The target is a DUF4157 domain-containing protein from the Terrabacteria group.

Target sequence: MAAIGEFFGEDFSRVRFLQMAAGSPAQHAGVLWAPRARAFAWSRNVLFPTGYETIYAGDAEWREENARTIAHELWHVLDFRRTGLIRWCWLYAREWRRHGLRKMRHAVHEVRAREAAAAFIKSEEFREARAKALSPQ

Starting minibinder sequence: NNNNDEEDENARYLLVELYFTLSAALKTLPVKKAEKMFKEKIKIMKEEVQKIVDEDDSEASRKLVKLVDFIEKELKKVVKKKKKKKKKKQ

Here is the predicted structure of the unmutated complex.
């Protein structure tokens, strides 16, 4: 997603976009416990429980809902890059104690990711890249 | 109540995300530090979920308990695997 990298001012060329292995514990966890979750970010990876083809592959990434999901997860990748996994877990647990589990949508990590994704979707970079990608040859 | 259902699913999403990230973090740590982090984070998870059950014992809050139990079992495997590798190299 070159447009997202341009908008955030970051290089995401080494990020891996992967389908979780069929029947794996990771896929099972996502599907069973968080079935509305479309993607997860982890270190330099964006992982799709089942939706790689419908969210990311081909032209799918240019649908607004899919682009929003991808930008949201790439913000988490940036956050992991800047913070490190161990410190991220510590800061996340601190947010959890502050807000309570049911109100974790207010955790700073999630608020910033949602805001960044929303800003990207409204950006000229997204509009222009989407128009170029979806135009005939 | 629809608002509570959405909050509870968001809570489960965030717990699953934390599980993936914590699993990766534990794999990078020395055995003693991994054990300490595992015990500390599981304790926090259980405490926070128990507060929810104490305030609102429901199907949704019981799902959170089950999810934390699942996470504990899976992360314990990560720590145990690290211990077995250390023993095998001795």
């Amino acid at each position: 997603m070159a447009a997202i990298g341009e908008f955030f001012g970051e290089d995401f060329s080494r990020v891996r976009f992967l389908q979780m292995a069929a029947g794996s514990p990771a896929q099972h966890a996502g599907v069973l416990w968080a079935p509305r979750a479309r993607a997860f970010a982890w270190s330099r990876n964006v992982l799709f429980p089942t939706g790689y083809e419908t969210i990311y592959a081909g032209d799918a990434e240019w649908r607004e809902e899919n682009a929003r999901t991808i930008a949201h997860e790439l913000w988490h990748v940036l956050d992991f890059r800047r913070t490190g996994l161990i410190r991220w877990c510590w800061l996340y647990a601190r947010e959890w104690r502050r807000h309570g589990l049911r109100k974790m949508r207010h955790a700073v990590h999630e608020v910033r990711a949602r805001e960044a994704a929303a800003a990207f979707i409204k950006s000229e970079e997204f509009r222009e890249a989407r128009a170029k990608a979806l135009s005939p040859q | 109540n629809n608002n509570n259902d959405e909050e509870d699913e968001n809570a489960r999403y965030l717990l699953v995300e934390l599980y993936f990230t914590l699993s990766a973090a534990l794999k990078t740590l020395p055995v003693k530090k991994a054990e300490k982090m595992f015990k500390e984070k599981i304790k926090i998870m259980k405490e926070e979920v128990q507060k929810i059950v104490d305030e609102d014992d429901s199907e949704a809050s019981r799902k959170l308990v089950k999810l934390v139990d699942f996470i504990e079992k899976e992360l314990k495997k990560v720590v145990k695997k690290k211990k077995k590798k250390k023993k095998k190299k001795q």

All structures and binding outcomes here are computer predictions, not measurements.

## Candidate 1: A11V and L29F

The binder's Ala11, in helix 1, rests against target Leu101, and its loop residue Leu29 against target Ile86. The variant is annotated as preserving predicted affinity, so the starting design remains the current lead.

Val11 adds target Arg102 to its contacts and Phe29 adds target Leu85, while binder Tyr13, Leu14 and Leu15 each lose an aromatic partner. The gains and losses may cancel.

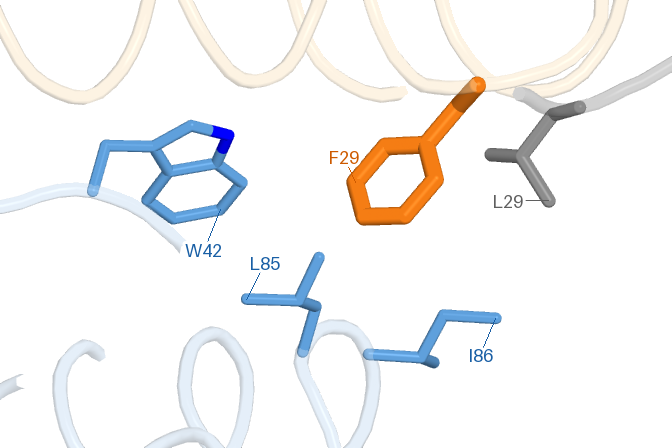
L29F beside target Trp42, Leu85 and Ile86, with the old side chain gray, the new one orange and target residues blue. Throughout, dashed lines are the polar contacts of just the one model drawn; some don't hold up in repeat predictions, and the text doesn't count them.

## Candidate 2: A25W and M45I

Binder Ala25, in helix 1, sits against target Leu85 and Ile86, and binder Met45, in helix 2, touches target Trp96. Modelling the two swaps suggests poorer binding, and neither is kept.

The variant has no reliable bound structure. Tryptophan may be too bulky for the alanine's space, though shortening Met45 could also be responsible.

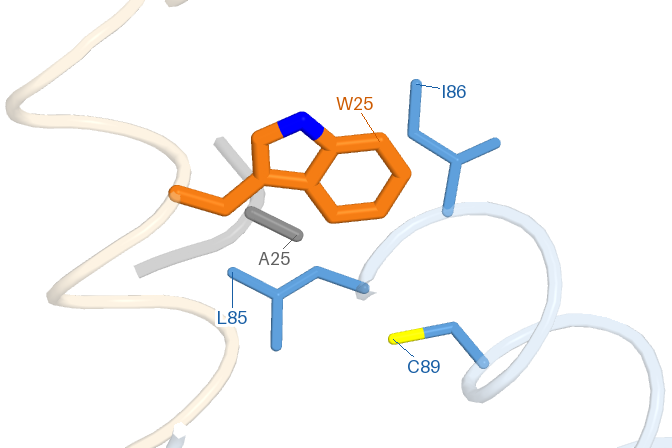
A25W with target Leu85, Ile86 and Cys89.

## Candidate 3: E48V and E74I

The binder's Glu48, in helix 2, lies against target Trp96 and forms a salt bridge with target Arg97. Its Glu74, in helix 3, only grazes target Pro25. If both swaps are made, binding is expected to be much poorer, so the current lead stands.

No dependable complex emerges. Losing the salt bridge or exposing more hydrophobic surface might explain the drop, but the two swaps cannot be separated.

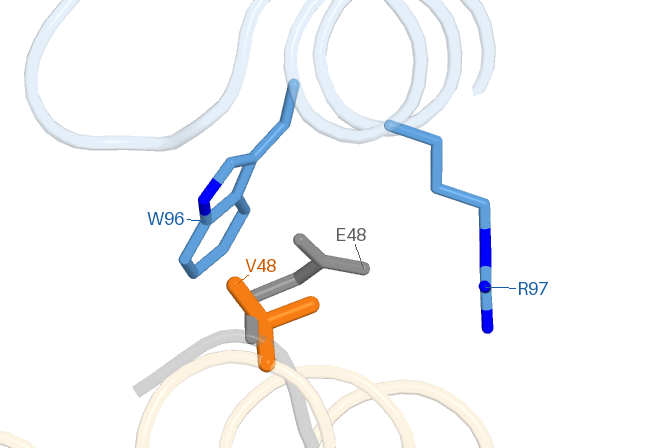
E48V, overlaid on the earlier design's pose, with target Trp96 and Arg97.

## Candidate 4: T21V and E48I

Binder Thr21, in helix 1, contacts target Trp88 and Cys89, while binder Glu48 meets target Trp96 and Arg97. Predicted binding after these swaps is about the same, and they are set aside.

Val21 keeps its partners and adds target Phe80. Ile48 touches target Trp96 and Leu101. The Arg97 salt bridge therefore seems dispensable here, which weakens it as the sole explanation for candidate 3.

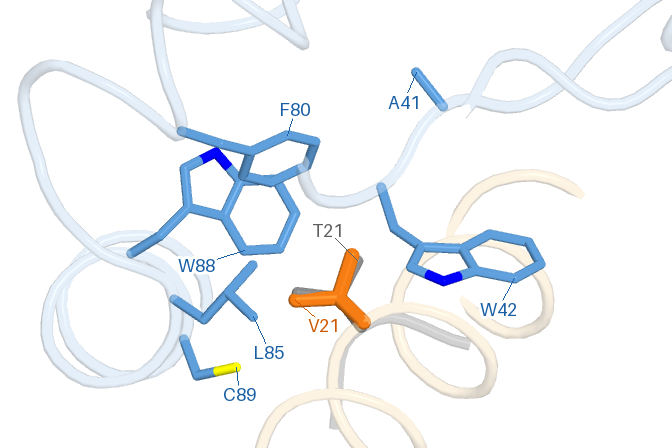
T21V among target Ala41, Trp42, Phe80, Leu85, Trp88 and Cys89.

## Candidate 5: F20D

Phe20, in the binder's first helix, nestles among target Met20, Ala26, Ala29 and Phe40. F20D is classed as sharply lowering predicted affinity and is dropped.

The binder can no longer be placed with confidence. Aspartate probably fails both because it is too small to replace the ring and because burying a charge among nonpolar groups is costly.

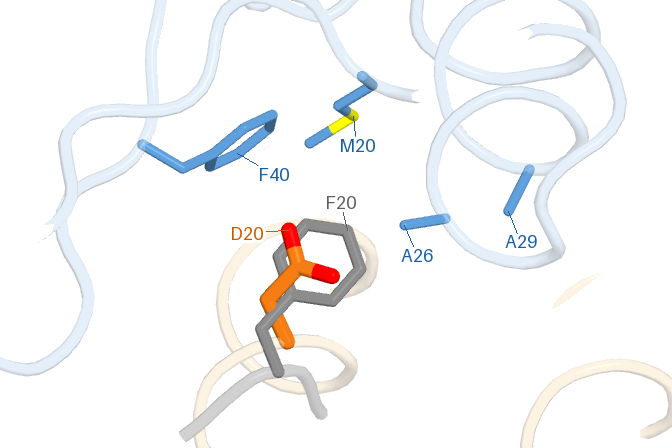
F20D with target Met20, Ala26, Ala29 and Phe40.

## Candidate 6: E7N and L29V

Binder Glu7, early in helix 1, makes a salt bridge with target Lys103, and binder Leu29 touches target Ile86. The calculation suggests essentially unchanged binding, so the current lead stays.

Asn7 lies against target Arg102 instead, and Val29 still reaches Ile86. The lost charge pair may be worth little, as is common where water competes for the charges.

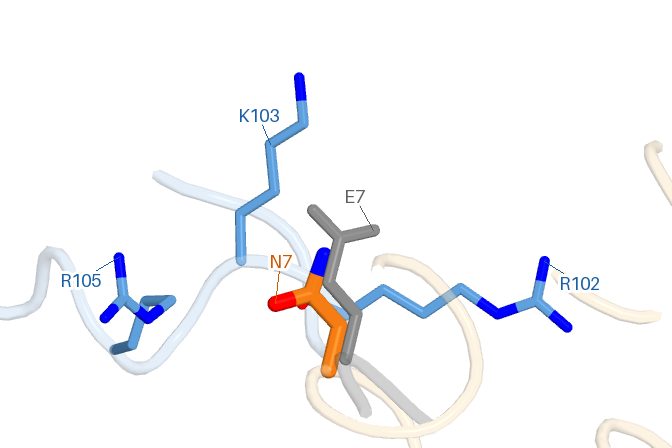
E7N near target Arg102, Lys103 and Arg105.

## Candidate 7: L15F

Binder Leu15, in helix 1, fits against target Trp96 and Leu101. With L15F, binding is expected to be poorer, and the swap is not carried forward.

The new contacts are uncertain because no reliable arrangement is found. Both side chains are hydrophobic, so the likely problem is shape: a rigid ring may not fit where leucine does.

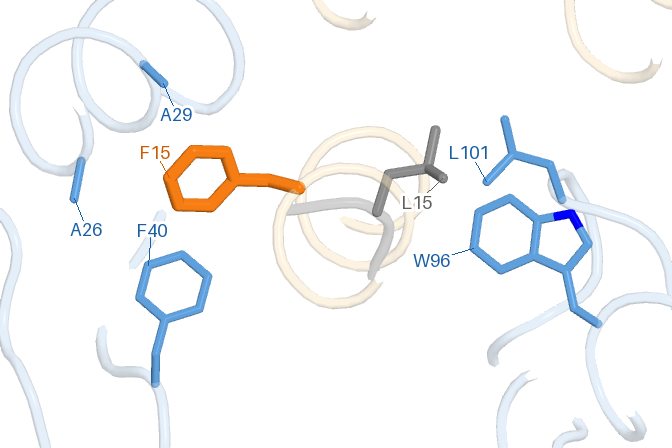
L15F with target Ala26, Ala29, Phe40, Trp96 and Leu101.

## Candidate 8: D8Y and E17V

In binder helix 1, Asp8 pairs with target Arg102, while Glu17 sits near the like charges of target Glu73 and Glu110. Computed binding after the two swaps is weaker, and both are discarded.

Tyr8 leans on Arg102 without a salt bridge, although binder Glu55 now supplies one, and Val17 touches target Phe40. Relieving repulsion ought to help, so the contacts do not readily explain the loss. Valine's modest helix propensity is one possible factor.

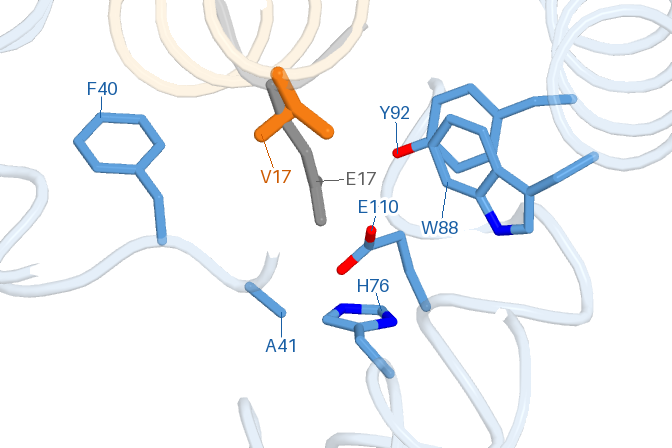
E17V among target Phe40, Ala41, His76, Trp88, Tyr92 and Glu110.

## Candidate 9: E17S and K66I

Binder Glu17 faces the same two target glutamates, and binder Lys66, in helix 3, just brushes target Trp33. This variant is annotated as leaving predicted affinity about level and is not adopted.

Ile66 settles against Trp33, but Ser17 scarcely reaches target Phe40, and binder Glu9 loses its salt bridge to target Arg36. Removing the charge at 17 without adding packing may be insufficient.

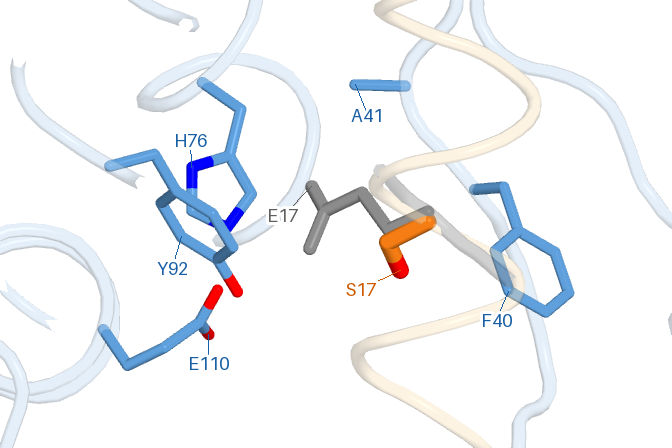
E17S with target Phe40, Ala41, His76, Tyr92 and Glu110.

## Candidate 10: Y19L

Binder Tyr19, in helix 1, rests on target Ala29. Modelling Y19L suggests far poorer binding, so tyrosine stays.

There is no trustworthy structure for the variant, and the modest original contact does not explain so large a loss. The ring might also support the binder's own fold.

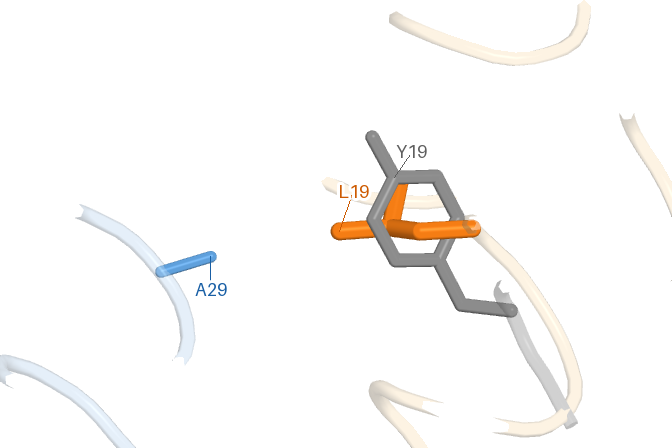
Y19L beside target Ala29.

## Candidate 11: L14K and L15R

In helix 1, binder Leu14 touches target Tyr92, Met104 and Glu110, and its neighbour Leu15 touches target Trp96 and Leu101. If both become positively charged, binding is predicted to be far poorer. The current lead is unchanged.

No convincing bound arrangement results. Long, charged side chains probably suit this largely nonpolar patch badly, though neither swap can be blamed alone.

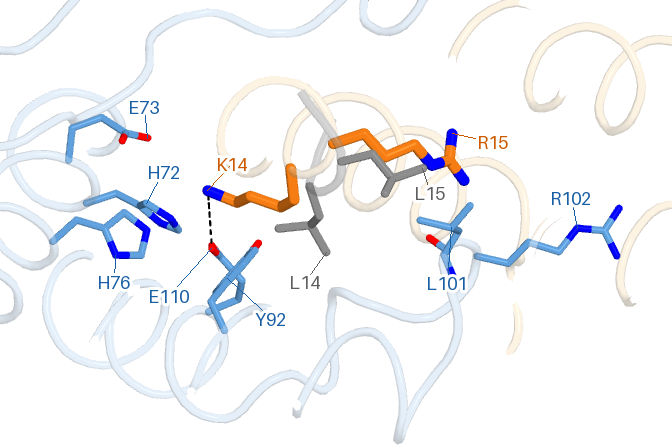
L14K and L15R with target His72, Glu73, His76, Tyr92, Leu101, Arg102 and Glu110.

## Candidate 12: V16T and E17R

Binder Val16, in helix 1, contacts target Ala29 and Phe40, while binder Glu17 lies close to target Glu73 and Glu110. Predicted binding after these swaps is stronger, and the variant becomes the current lead.

Arg17 forms salt bridges with both glutamates and lies against target Phe40, His76, Trp88 and Tyr92. Thr16 keeps valine's partners and adds target Ala34, and binder Tyr13 gains a hydrogen bond to Glu110. Turning repulsion into attraction while filling an aromatic pocket is a plausible cause, but V16T may contribute.

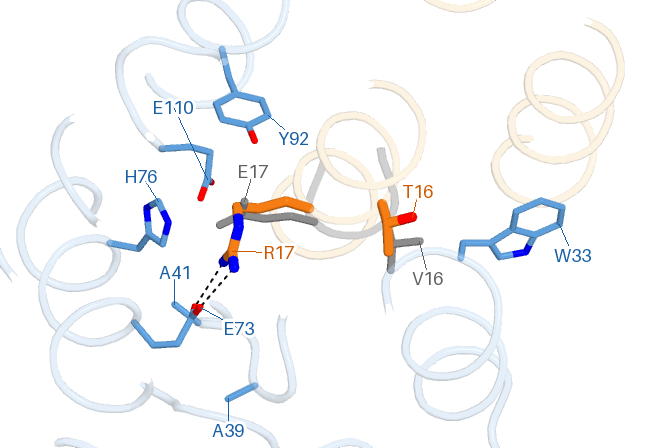
E17R and V16T with target Trp33, Ala39, Ala41, Glu73, His76, Tyr92 and Glu110.

## Candidate 13: L14Q and R17Q

In the new lead, binder Leu14 touches target Glu110, and binder Arg17 bridges target Glu73 and Glu110 from the aromatic pocket. The double glutamine variant is classed as preserving predicted affinity and is not taken up.

Gln14 hydrogen-bonds to target Tyr92 and touches target Met104, while Gln17 bonds to the backbone of target Ala41. Either the salt bridges are not essential, or a gain at 14 offsets a loss at 17.

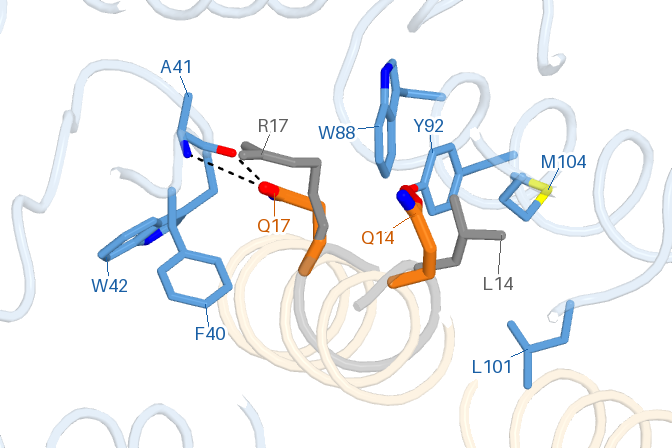
R17Q and L14Q with target Phe40, Ala41, Trp42, Trp88, Tyr92, Leu101 and Met104.

## Candidate 14: L14S

Binder Leu14, resting against target Glu110, now changes alone. Modelling L14S suggests better binding, and it joins V16T and E17R in the current lead.

Ser14 hydrogen-bonds to target Tyr92 and Trp96 and sits against target Met104. Tyrosine's hydroxyl and tryptophan's ring NH offer polar partners within a mostly hydrophobic surface, and serine probably reaches them without crowding.

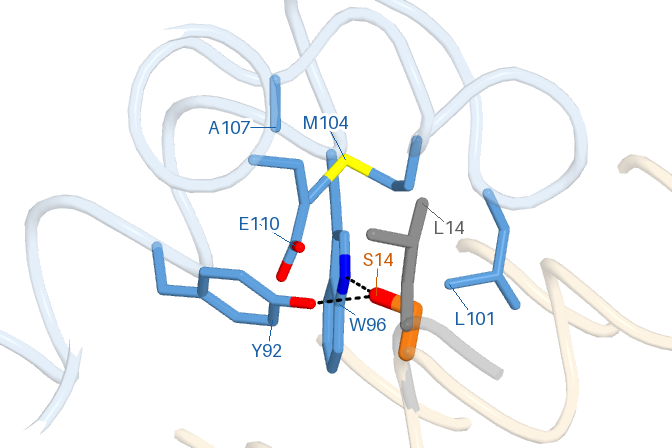
L14S among target Tyr92, Trp96, Leu101, Met104, Ala107 and Glu110.

## Candidate 15: D8E and M45W

Binder Asp8 makes a salt bridge with target Arg102, and binder Met45 touches target Trp96. If these swaps are made, binding is expected to be comparable, so neither is retained.

Glu8 has no lasting target contact, but binder Asp56 pairs with Arg102 and may compensate. Trp45 meets Trp96 as methionine did, and its extra bulk finds no new partner.

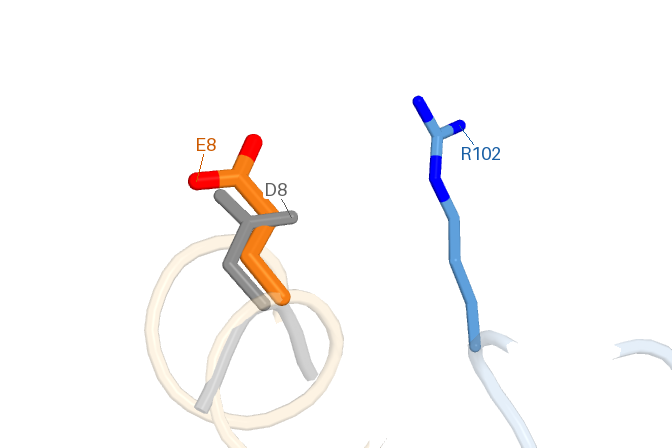
D8E beside target Arg102.

## Candidate 16: E7Q and R17L

Binder Glu7 touches target Arg102 and pairs with target Lys103. Binder Arg17 bridges target Glu73 and Glu110 and contacts target His76, Trp88 and Tyr92. Computed binding after both charges are removed is stronger, making this variant the current lead.

Leu17 lies against Trp88 and Tyr92, Gln7 stays on Arg102, and binder Glu55 gains a salt bridge to that arginine. Leucine may provide packing without the cost of stripping water from a charge, though the share due to E7Q is unknown.

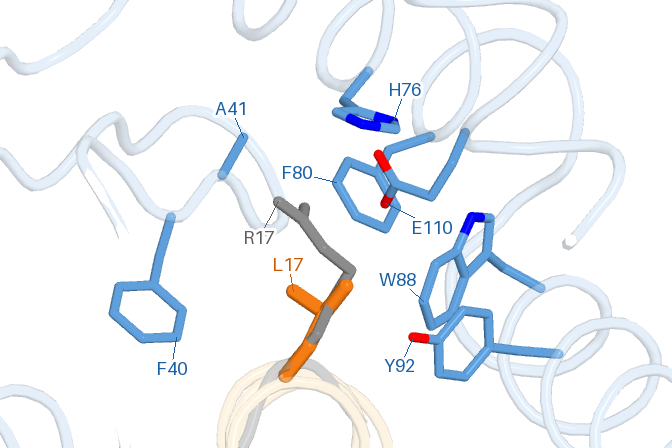
R17L among target Phe40, Ala41, His76, Phe80, Trp88, Tyr92 and Glu110.

## Candidate 17: K41M

Binder Lys41, in helix 2, touches target Cys89. K41M is annotated as roughly neutral for predicted affinity, and lysine stays.

Met41 keeps Cys89 and adds target Trp90 and Ala93, while binder Met37 and Glu40 also reach Trp90. The added contacts bring no clear benefit, perhaps because they are peripheral.

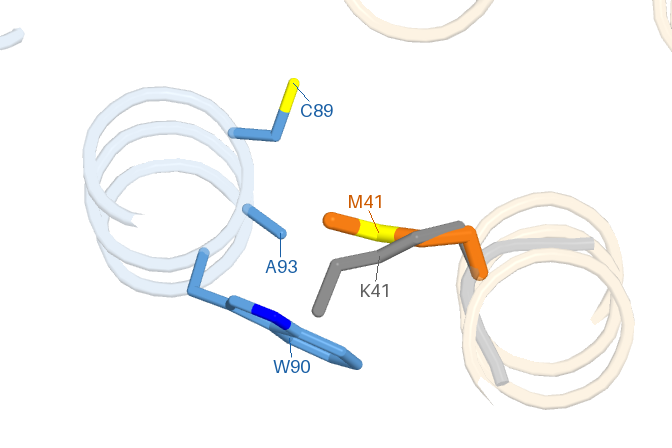
K41M with target Cys89, Trp90 and Ala93.

## Candidate 18: S14W

Binder Ser14 hydrogen-bonds to target Tyr92 and Trp96 and touches target Met104. The calculation for S14W suggests much poorer binding, so the current lead keeps serine.

Trp14 contacts target Leu101, Met104 and Glu110 but makes neither hydrogen bond, and binder Glu9 loses its bond to the backbone of target Arg36. The large ring probably disturbs the seating of helix 1.

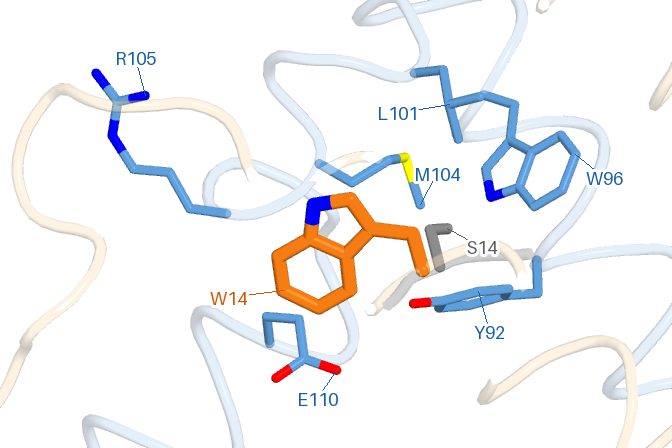
S14W among target Tyr92, Trp96, Leu101, Met104, Arg105 and Glu110.

## The resulting design

The best design overall is candidate 16, which differs from the start by E7Q, L14S, V16T and E17L. It is predicted to bind far better than the starting design, and its interface is modelled with confidence.

Final sequence: NNNNDEQDENARYSLTLLYFTLSAALKTLPVKKAEKMFKEKIKIMKEEVQKIVDEDDSEASRKLVKLVDFIEKELKKVVKKKKKKKKKKQ

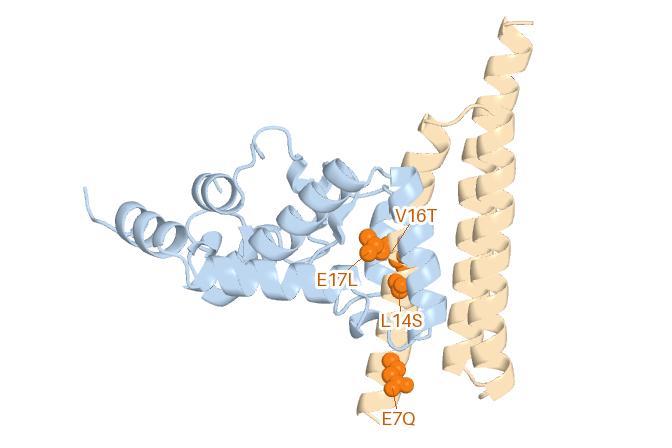
The whole final complex, with the target pale blue, the binder pale orange and side chains that differ from the start as orange spheres.

## What the predictions favor

The predictions favor an interface carried by binder helix 1, with helix 2 supporting it around target Trp96. They prefer leucine at binder position 15, against target Trp96 and Leu101, and phenylalanine at 20, against target Phe40 and Trp42. Tyrosine at 19 is strongly preferred to leucine in the starting design, although its target contact is absent from the final one.

At binder position 14 they favor a small hydrogen-bonding side chain facing target Tyr92 and Trp96, and serine here is the only gain isolated by a single swap. At 17 they favor a side chain that reaches target Trp88 and Tyr92. Arginine appears in one improved design and leucine in the best, each introduced with another swap, so the separate value of binder Thr16 and Gln7 remains unknown.

The predictions argue against aspartate at binder position 20, large rings at 14 or 15, and positive charges at both 14 and 15. The pairs A25W with M45I, E48V with E74I, and D8Y with E17V are also disfavored. Several salt bridges appear replaceable, and extra contacts alone often change little. What this target seems to reward is close hydrophobic fit along helix 1, with a small polar group where its aromatic residues offer hydrogen bonds.